User: Which surface of EsiB, a bacterial protein that binds secretory immunoglobulin A, does this nanobody cover?
The target sequence: MQMPSDDSLARRIESLRFAAEDGHVESMFLLGTAYAQGKGVPRDDALAARWFHQAARKGHARARTSLAYLYSVGRGVRRDPVLAYVLLSQAVAEGDPLARDLIVRLRRCLTPQQLKEAEKRVAKQLAGTR
The starting nanobody: QVQLVESGGGLVQAGDSLRLSCAASGRTSLIASMAWFRQAPGKEREFVAAIIEGFDLPYYADSVRGRFTISKDNAKNTVNLRMNSLKSEDTAIYYCAAAVFFYSGGLSSPEQYDYWGQGTQVTVSS

Computed backbone of the complex, before any changes:
Amino acid sequence: MQMPSDDSLARRIESLRFAAEDGHVESMFLLGTAYAQGKGVPRDDALAARWFHQAARKGHARARTSLAYLYSVGRGVRRDPVLAYVLLSQAVAEGDPLARDLIVRLRRCLTPQQLKEAEKRVAKQLAGTR
Amino acid sequence: QVQLVESGGGLVQAGDSLRLSCAASGRTSLIASMAWFRQAPGKEREFVAAIIEGFDLPYYADSVRGRFTISKDNAKNTVNLRMNSLKSEDTAIYYCAAAVFFYSGGLSSPEQYDYWGQGTQVTVSS
């Protein structure tokens, strides 16, 4: 196993930051991942959530799955499993196979009231995107 | 800081079962996933199984699927690996690993894991 040096990681993070700020979607996702892991930068879950959100807004399915995970466990955001379910549903529709695995398990963790609310919001979003 | 301590290794016969445990301590609330890796002499560290925290969602290497079961005991902050139908090729040092974030196709990639135990030896004799 090879680990990049701290200087090499720092240069990679700076390149990602520049590209992400310039609108490059994959770089937004990778930067979010770096903040969530604390690799090349101090770990910052709030900043990770914000970068995942930006990538997800631009259609990045795995970023949407990652954001959903943060909401499901309350890392960097206030815990919101209903929103996590809605985000996972969108990521499933966008073709992320990890989202398919996670949404099945998340459903088991929702109360019946939470599941009803989550499914209502999903249905509303589908109707709105016709 | 997270500390991981494996236990349960030993010498067994082919066909036997064995249960490994990994106790996590420290800042365990930051753990997003836990995994088992193994390393036979002269070989690279190999993914065995992982579990995503909070979802009880397991993943397995093809070589162990159906024989091994990973599970989490949240009350004890332990991750267990139940190994059934052991074979000589399962002989290795088994390492527990933990990551503060599970995402990317890196659940099987050692680089994604931030904390490692010291390992426990499993030897399967024919």

Model: It covers a mostly helical face that mixes greasy and positively charged residues. Measured data have no part here: structures and outcomes alike are computed predictions. Numbering simply runs in order along each chain.

On the target, F52, Y69, L70, L98 and L102 give the greasy character, while K39, R43, R62, R75 and R105 bring positive charge. The binder meets this face mainly with CDR2 and CDR3. In CDR3, F101 sits among A36, F52, S66, Y69 and L70, and F102 lies against Y69 and L98. In CDR2, F55 reaches Y69, S72, L102, R105 and L106, L57 covers D101, L102 and R105, and Y59 hydrogen-bonds to D101. The starting design is the first incumbent.

User: Take F55M/F102Y, one mutation in CDR2 and one in CDR3. Which is predicted to bind more strongly, this variant or the incumbent?

Model: The incumbent, by a large predicted margin, so it stays. F55 and F102 both press against the target's Y69, with F55 also covering L102 and L106, and F102 covering L98. For the variant, the model finds no placement it can trust, so there are no new contacts to read. Methionine gives up an aromatic ring and tyrosine brings a polar hydroxyl to a greasy area; either could hurt, and the trial can't separate them.

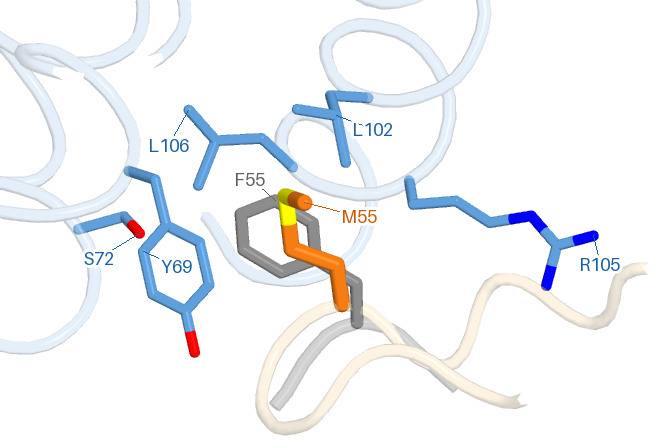
F55M, with the old side chain in gray, the new one in orange and the target's Y69, S72, L102, R105 and L106 in blue, the variant being laid onto the earlier design's pose. Dashes in these pictures mark polar contacts in a single prediction; the description keeps to bonds found in a majority of the models.

User: What does Q112F, late in CDR3, do to the predicted affinity?

Model: Nothing meaningful; predicted affinity holds steady and the incumbent stays. Q112 only grazes the target's Q37, and F112 does the same. A ring probably gains little where there is so little contact to build on.

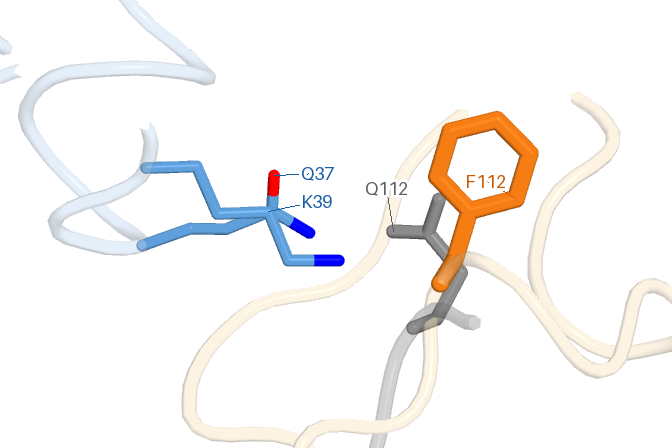
Q112F beside the target's Q37 and K39.

User: Is V100F, in CDR3, worth pursuing for binding?

Model: Yes, it is predicted to bind better, and V100F becomes part of the incumbent. V100 touches the target's Q37, and its backbone hydrogen-bonds to R75. F100 keeps that backbone bond but lies against R43 instead. Nearby, F101 picks up Q37, and the backbone of E53 bonds to Y69. Phenylalanine probably helps by offering R43 a broader, aromatic surface than valine can.

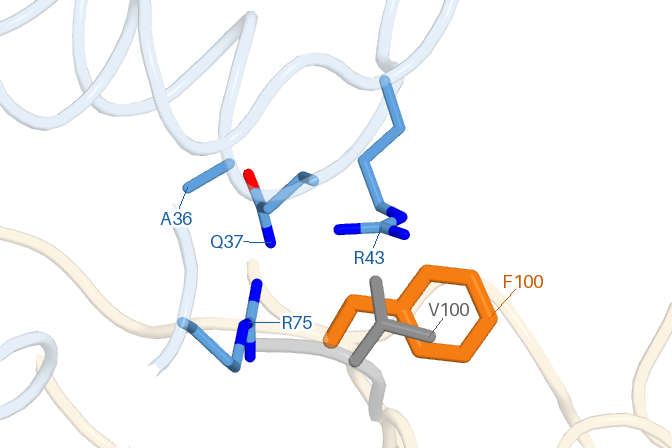
V100F with the target's A36, Q37, R43 and R75.

User: Rank L57F, in CDR2, against the incumbent: which is predicted to bind the target more strongly?

Model: The incumbent, by a wide predicted margin; L57F is not carried forward. L57 covers the target's D101, L102 and R105. F57 touches R105 and R108 instead, and the whole pose shifts. The backbone bonds from L30 to R75 and from D56 to R105 disappear. There are gains, including a hydrogen bond from Y103 to Q37, and the binder's R27 moves away from the like-charged R43, but they don't make up the difference. The likely problem is size: the larger ring doesn't seem to fit where leucine sits.

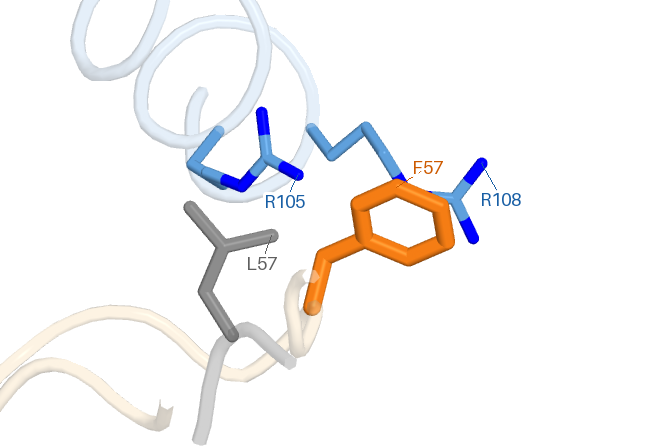
L57F with the target's R105 and R108, the old binder being laid onto the new pose.

User: What does E53V, also in CDR2, do to the predicted affinity?

Model: It raises it, and E53V joins V100F in the incumbent. The contacts don't explain why. E53's backbone hydrogen-bonds to the target's Y69, while V53 makes no steady contact at all, and Y103 also loses its touch on F29. The gain must come from something this contact picture doesn't show.

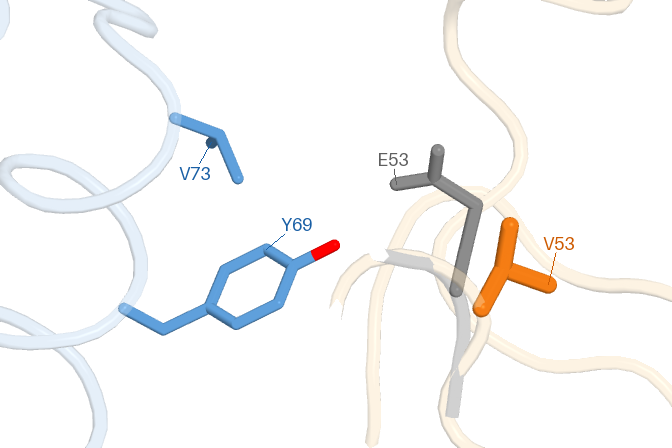
E53V with the target's Y69 and V73.

User: Is D114N, in CDR3, worth pursuing for binding?

Model: Not for binding; the prediction is essentially unchanged, and the incumbent stays. D114 hydrogen-bonds to the target's Q37 and forms a salt bridge with K39. N114 has no charge, so the salt bridge goes, but its side chain still hydrogen-bonds to the backbone of Q37. The salt bridge probably adds little overall.

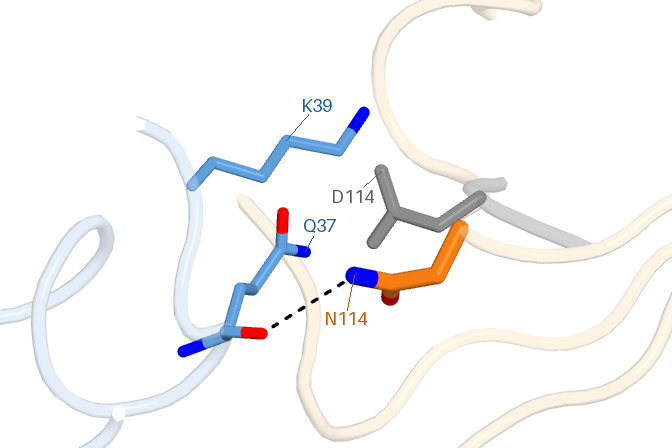
D114N with the target's Q37 and K39.

User: Position 100 again, now F100W. Which is predicted to bind more strongly, the variant or the incumbent?

Model: The incumbent; F100W is predicted to be weaker and is dropped. W100 still lies against the target's R43, adds Q37 and keeps the backbone bond to R75. Its neighbours pay for it, though: L30 moves from R43 to R75, S104 leaves F29, and D114 loses its hydrogen bond to Q37. Tryptophan is probably too bulky here, disturbing more than it adds.

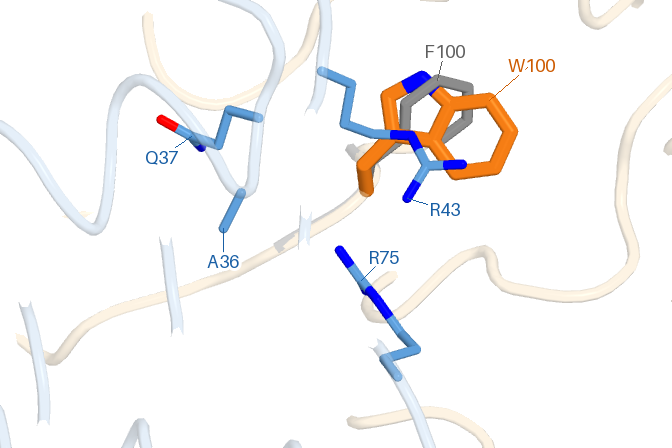
F100W with the target's A36, Q37, R43 and R75.

User: What does I52G, in CDR2, do to the predicted affinity?

Model: It lowers it greatly, so the incumbent keeps I52. That isoleucine sits against the target's L102. With glycine there, the model no longer settles on a reliable pose. Glycine has no side chain to offer L102, and that lost greasy contact is the likeliest cause.

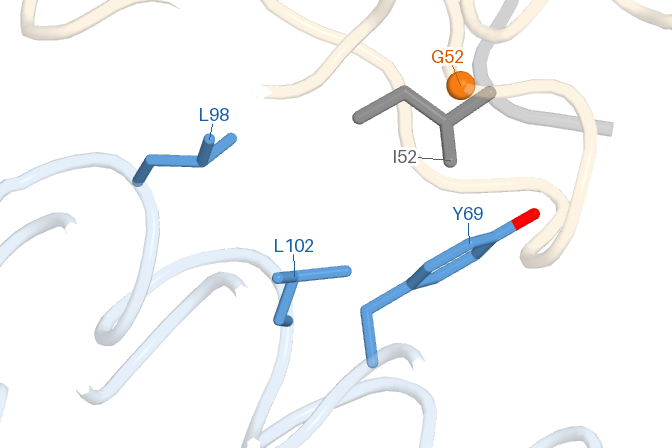
I52G with the target's Y69, L98 and L102.

User: Is L30V, in CDR1, worth pursuing for binding?

Model: Not for binding; predicted affinity is about the same, and the incumbent stays. L30 rests against the target's R43, and its backbone bonds to R75. V30 does both as well, while F100 gains a touch on Q37. Valine is slightly smaller but just as greasy, which probably suffices.

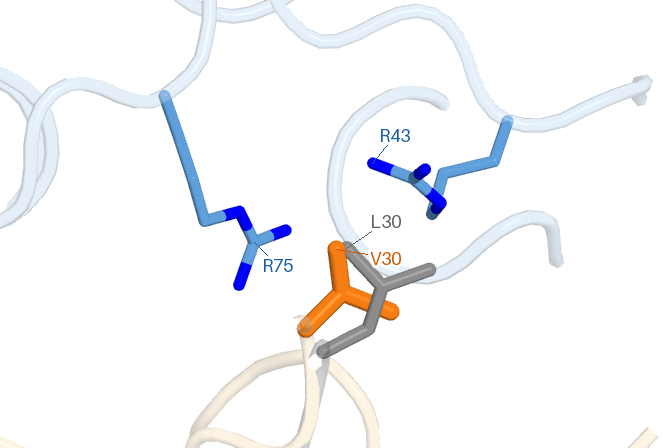
L30V with the target's R43 and R75.

User: How does I52G/D114H, pairing CDR2 with CDR3, rank against the incumbent in predicted binding?

Model: Far below it, so neither mutation is kept. I52 loses its greasy side chain facing the target's L102, and D114 loses the acid that pairs with K39. Again there is no dependable pose to inspect. I52G alone is already predicted to be this damaging, so it may account for the result; what D114H does can't be told from this trial.

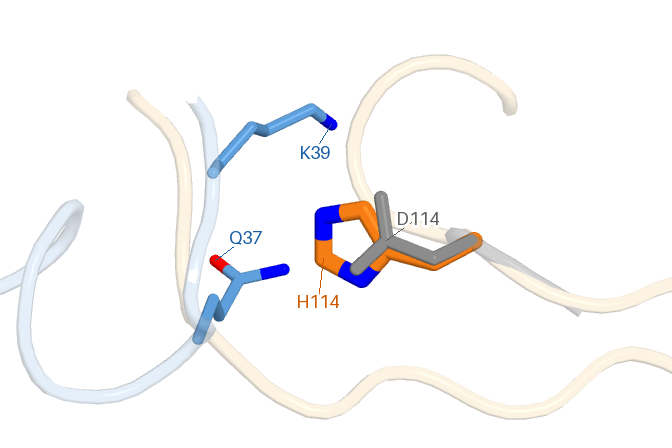
D114H with the target's Q37 and K39, the variant being laid onto the earlier design's pose.

User: What does L57Q/Y59M, both in CDR2, do to the predicted affinity?

Model: It lowers it, and the incumbent stays. L57 covers the target's D101, L102 and R105; Q57 keeps only R105 of these, adding R108 and a backbone bond to R105. Y59 hydrogen-bonds to D101, whereas M59 merely rests against D101 and R105. The pose shifts, and the backbone bonds from L30 to R75 and from D56 to R105 are lost, despite new ones from V53 and P58. Swapping greasy for polar at 57 and losing the hydrogen bond at 59 could each contribute, but the trial doesn't divide the blame.

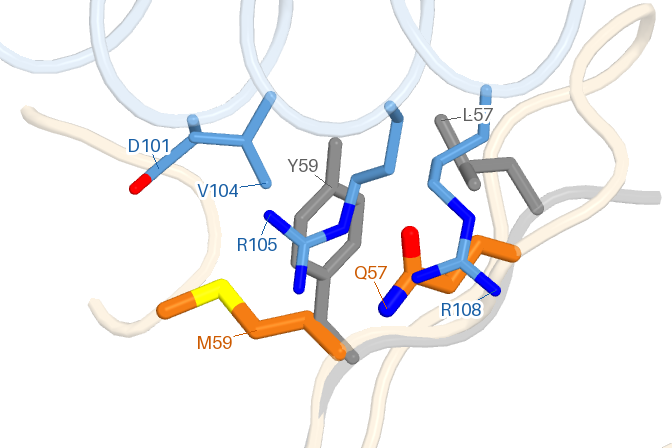
L57Q/Y59M with the target's D101, V104, R105 and R108, the old binder being laid onto the new pose.

User: Is Q112S, in CDR3, worth pursuing for binding?

Model: Not for binding; it is predicted to match the incumbent, which stays. In the incumbent, the backbone of Q112 hydrogen-bonds to the target's Q37, and S112 makes the same bond. Since the backbone does the work, the side chain probably matters little.

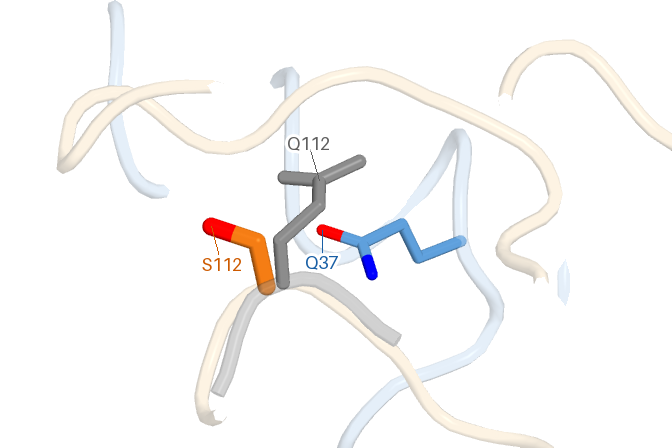
Q112S with the target's Q37.

User: Rank P58Y, in CDR2, against the incumbent: which is predicted to bind more strongly?

Model: The incumbent; P58Y is predicted to be weaker and isn't kept. P58 makes only slight contact with the target's R105, and Y58 makes no steady contact. F55 also lets go of S72. These are small changes, and they don't fully explain the loss.

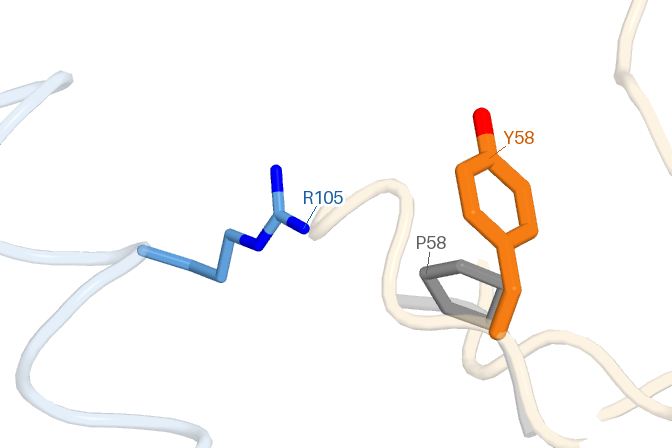
P58Y with the target's R105.

User: What does F100T, in CDR3, do to the predicted affinity?

Model: It lowers it, so F100 remains in the incumbent. The backbone bond to the target's R75 survives, but T100 no longer reaches R43. Y103 gains contact with Q37, which doesn't compensate. Threonine is small and has no ring, so it probably can't replace what phenylalanine offers R43.

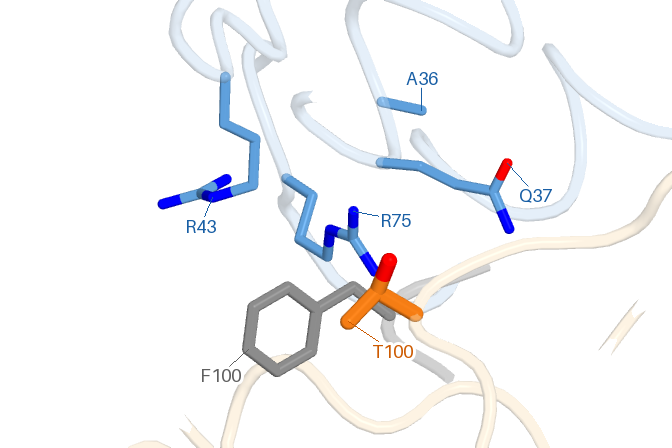
F100T with the target's A36, Q37, R43 and R75.

User: Is F101Y, the neighbouring CDR3 position, worth pursuing for binding?

Model: No, it is predicted to bind worse, and the incumbent stays. Y101 keeps every contact F101 has, with A36, Q37, F52, S66, Y69 and L70 of the target, and its side chain even adds a hydrogen bond to the backbone of S66. The likely cost is placing a polar hydroxyl in largely greasy surroundings, which one hydrogen bond doesn't seem to repay.

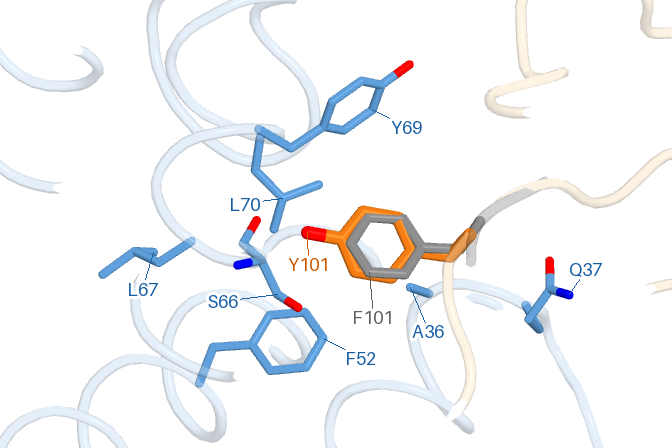
F101Y with the target's A36, Q37, F52, S66, L67, Y69 and L70.

User: Which is predicted to bind more strongly, G54A/D114N, in CDR2 and CDR3, or the incumbent?

Model: The variant, so both mutations join the incumbent. G54 lightly touches the target's Y69; A54 lightly touches Y69 and V73. D114's hydrogen bond to Q37 and salt bridge with K39 give way to faint contact from N114, and F55 leaves S72. D114N alone is predicted to be neutral, so the gain may come from G54A, perhaps through its small greasy methyl group, or from the pairing. G54A is never seen alone, so this stays open.

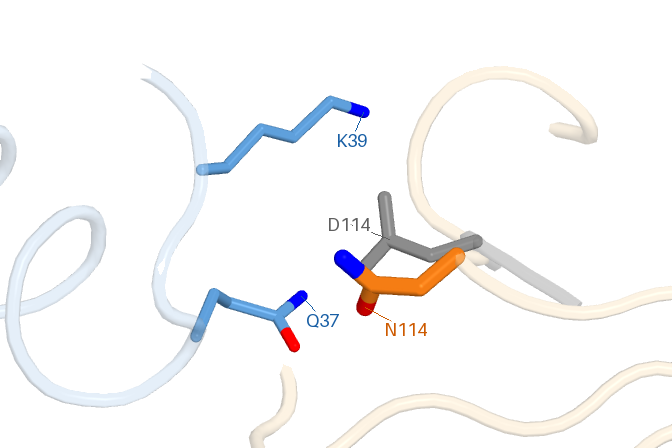
D114N with the target's Q37 and K39.

User: What does I52T/F55L, both in CDR2, do to the predicted affinity?

Model: It lowers it greatly, and the incumbent stands. I52 sits against the target's L102, and F55 covers Y69, L102, R105 and L106. The variant has no pose the model can vouch for. Threonine is more polar than isoleucine, and leucine lacks phenylalanine's ring; either or both could be responsible.

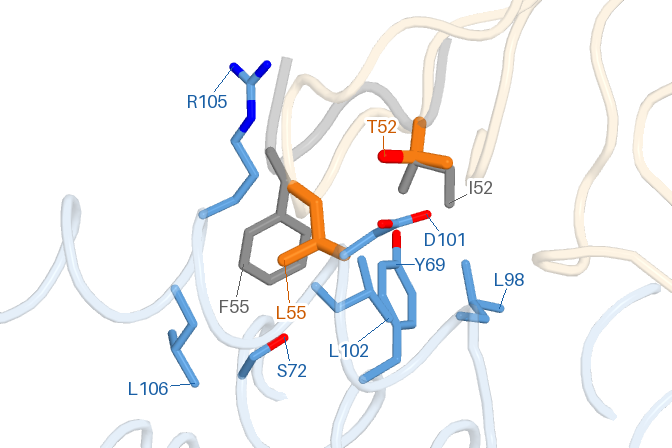
I52T/F55L with the target's Y69, S72, L98, D101, L102, R105 and L106, the variant being laid onto the earlier design's pose.

User: Which design is the overall best, then?

Model: The one carrying E53V, G54A, V100F and D114N. It is predicted to bind far more strongly than the starting design, with a confidently modelled interface, though whether it really binds is unknown.
The final nanobody: QVQLVESGGGLVQAGDSLRLSCAASGRTSLIASMAWFRQAPGKEREFVAAIIVAFDLPYYADSVRGRFTISKDNAKNTVNLRMNSLKSEDTAIYYCAAAFFFYSGGLSSPEQYNYWGQGTQVTVSS

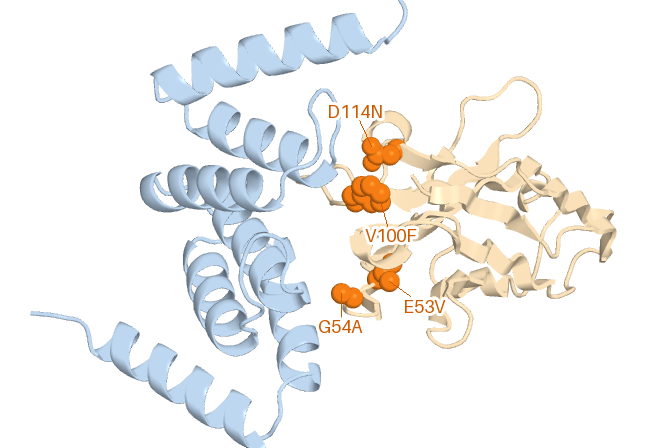
The whole final complex, with the target in pale blue, the binder in pale orange and the side chains that differ from the start as orange spheres.

User: So what does this target want from a binder?

Model: The predictions favor a greasy, closely fitted core. At 101, that means phenylalanine among F52, Y69 and L70 of the target, without tyrosine's hydroxyl. At 52, it means a greasy side chain against L102: glycine fails alone, and threonine fails alongside F55L. At 57, leucine is favored; phenylalanine fails alone, and glutamine does worse when paired with Y59M.

Phenylalanine at 55 and 102 and tyrosine at 59, which hydrogen-bonds to D101, also look worth keeping, but their replacements appear only in combinations, so that evidence is weaker.

Beside R43, position 100 favors phenylalanine over valine, threonine and tryptophan: an aromatic ring, but not the largest. Position 53 favors valine over glutamate, for reasons the contacts don't show, and 58 favors proline over tyrosine. Alanine at 54 looks promising, though only in company with D114N.

Other places are forgiving. Position 112 accepts glutamine, phenylalanine or serine, 30 accepts leucine or valine, and 114 accepts aspartate or asparagine, so a salt bridge to K39 seems dispensable. What to avoid is polarity or extra bulk in the greasy core, and trimming the side chains that fill it.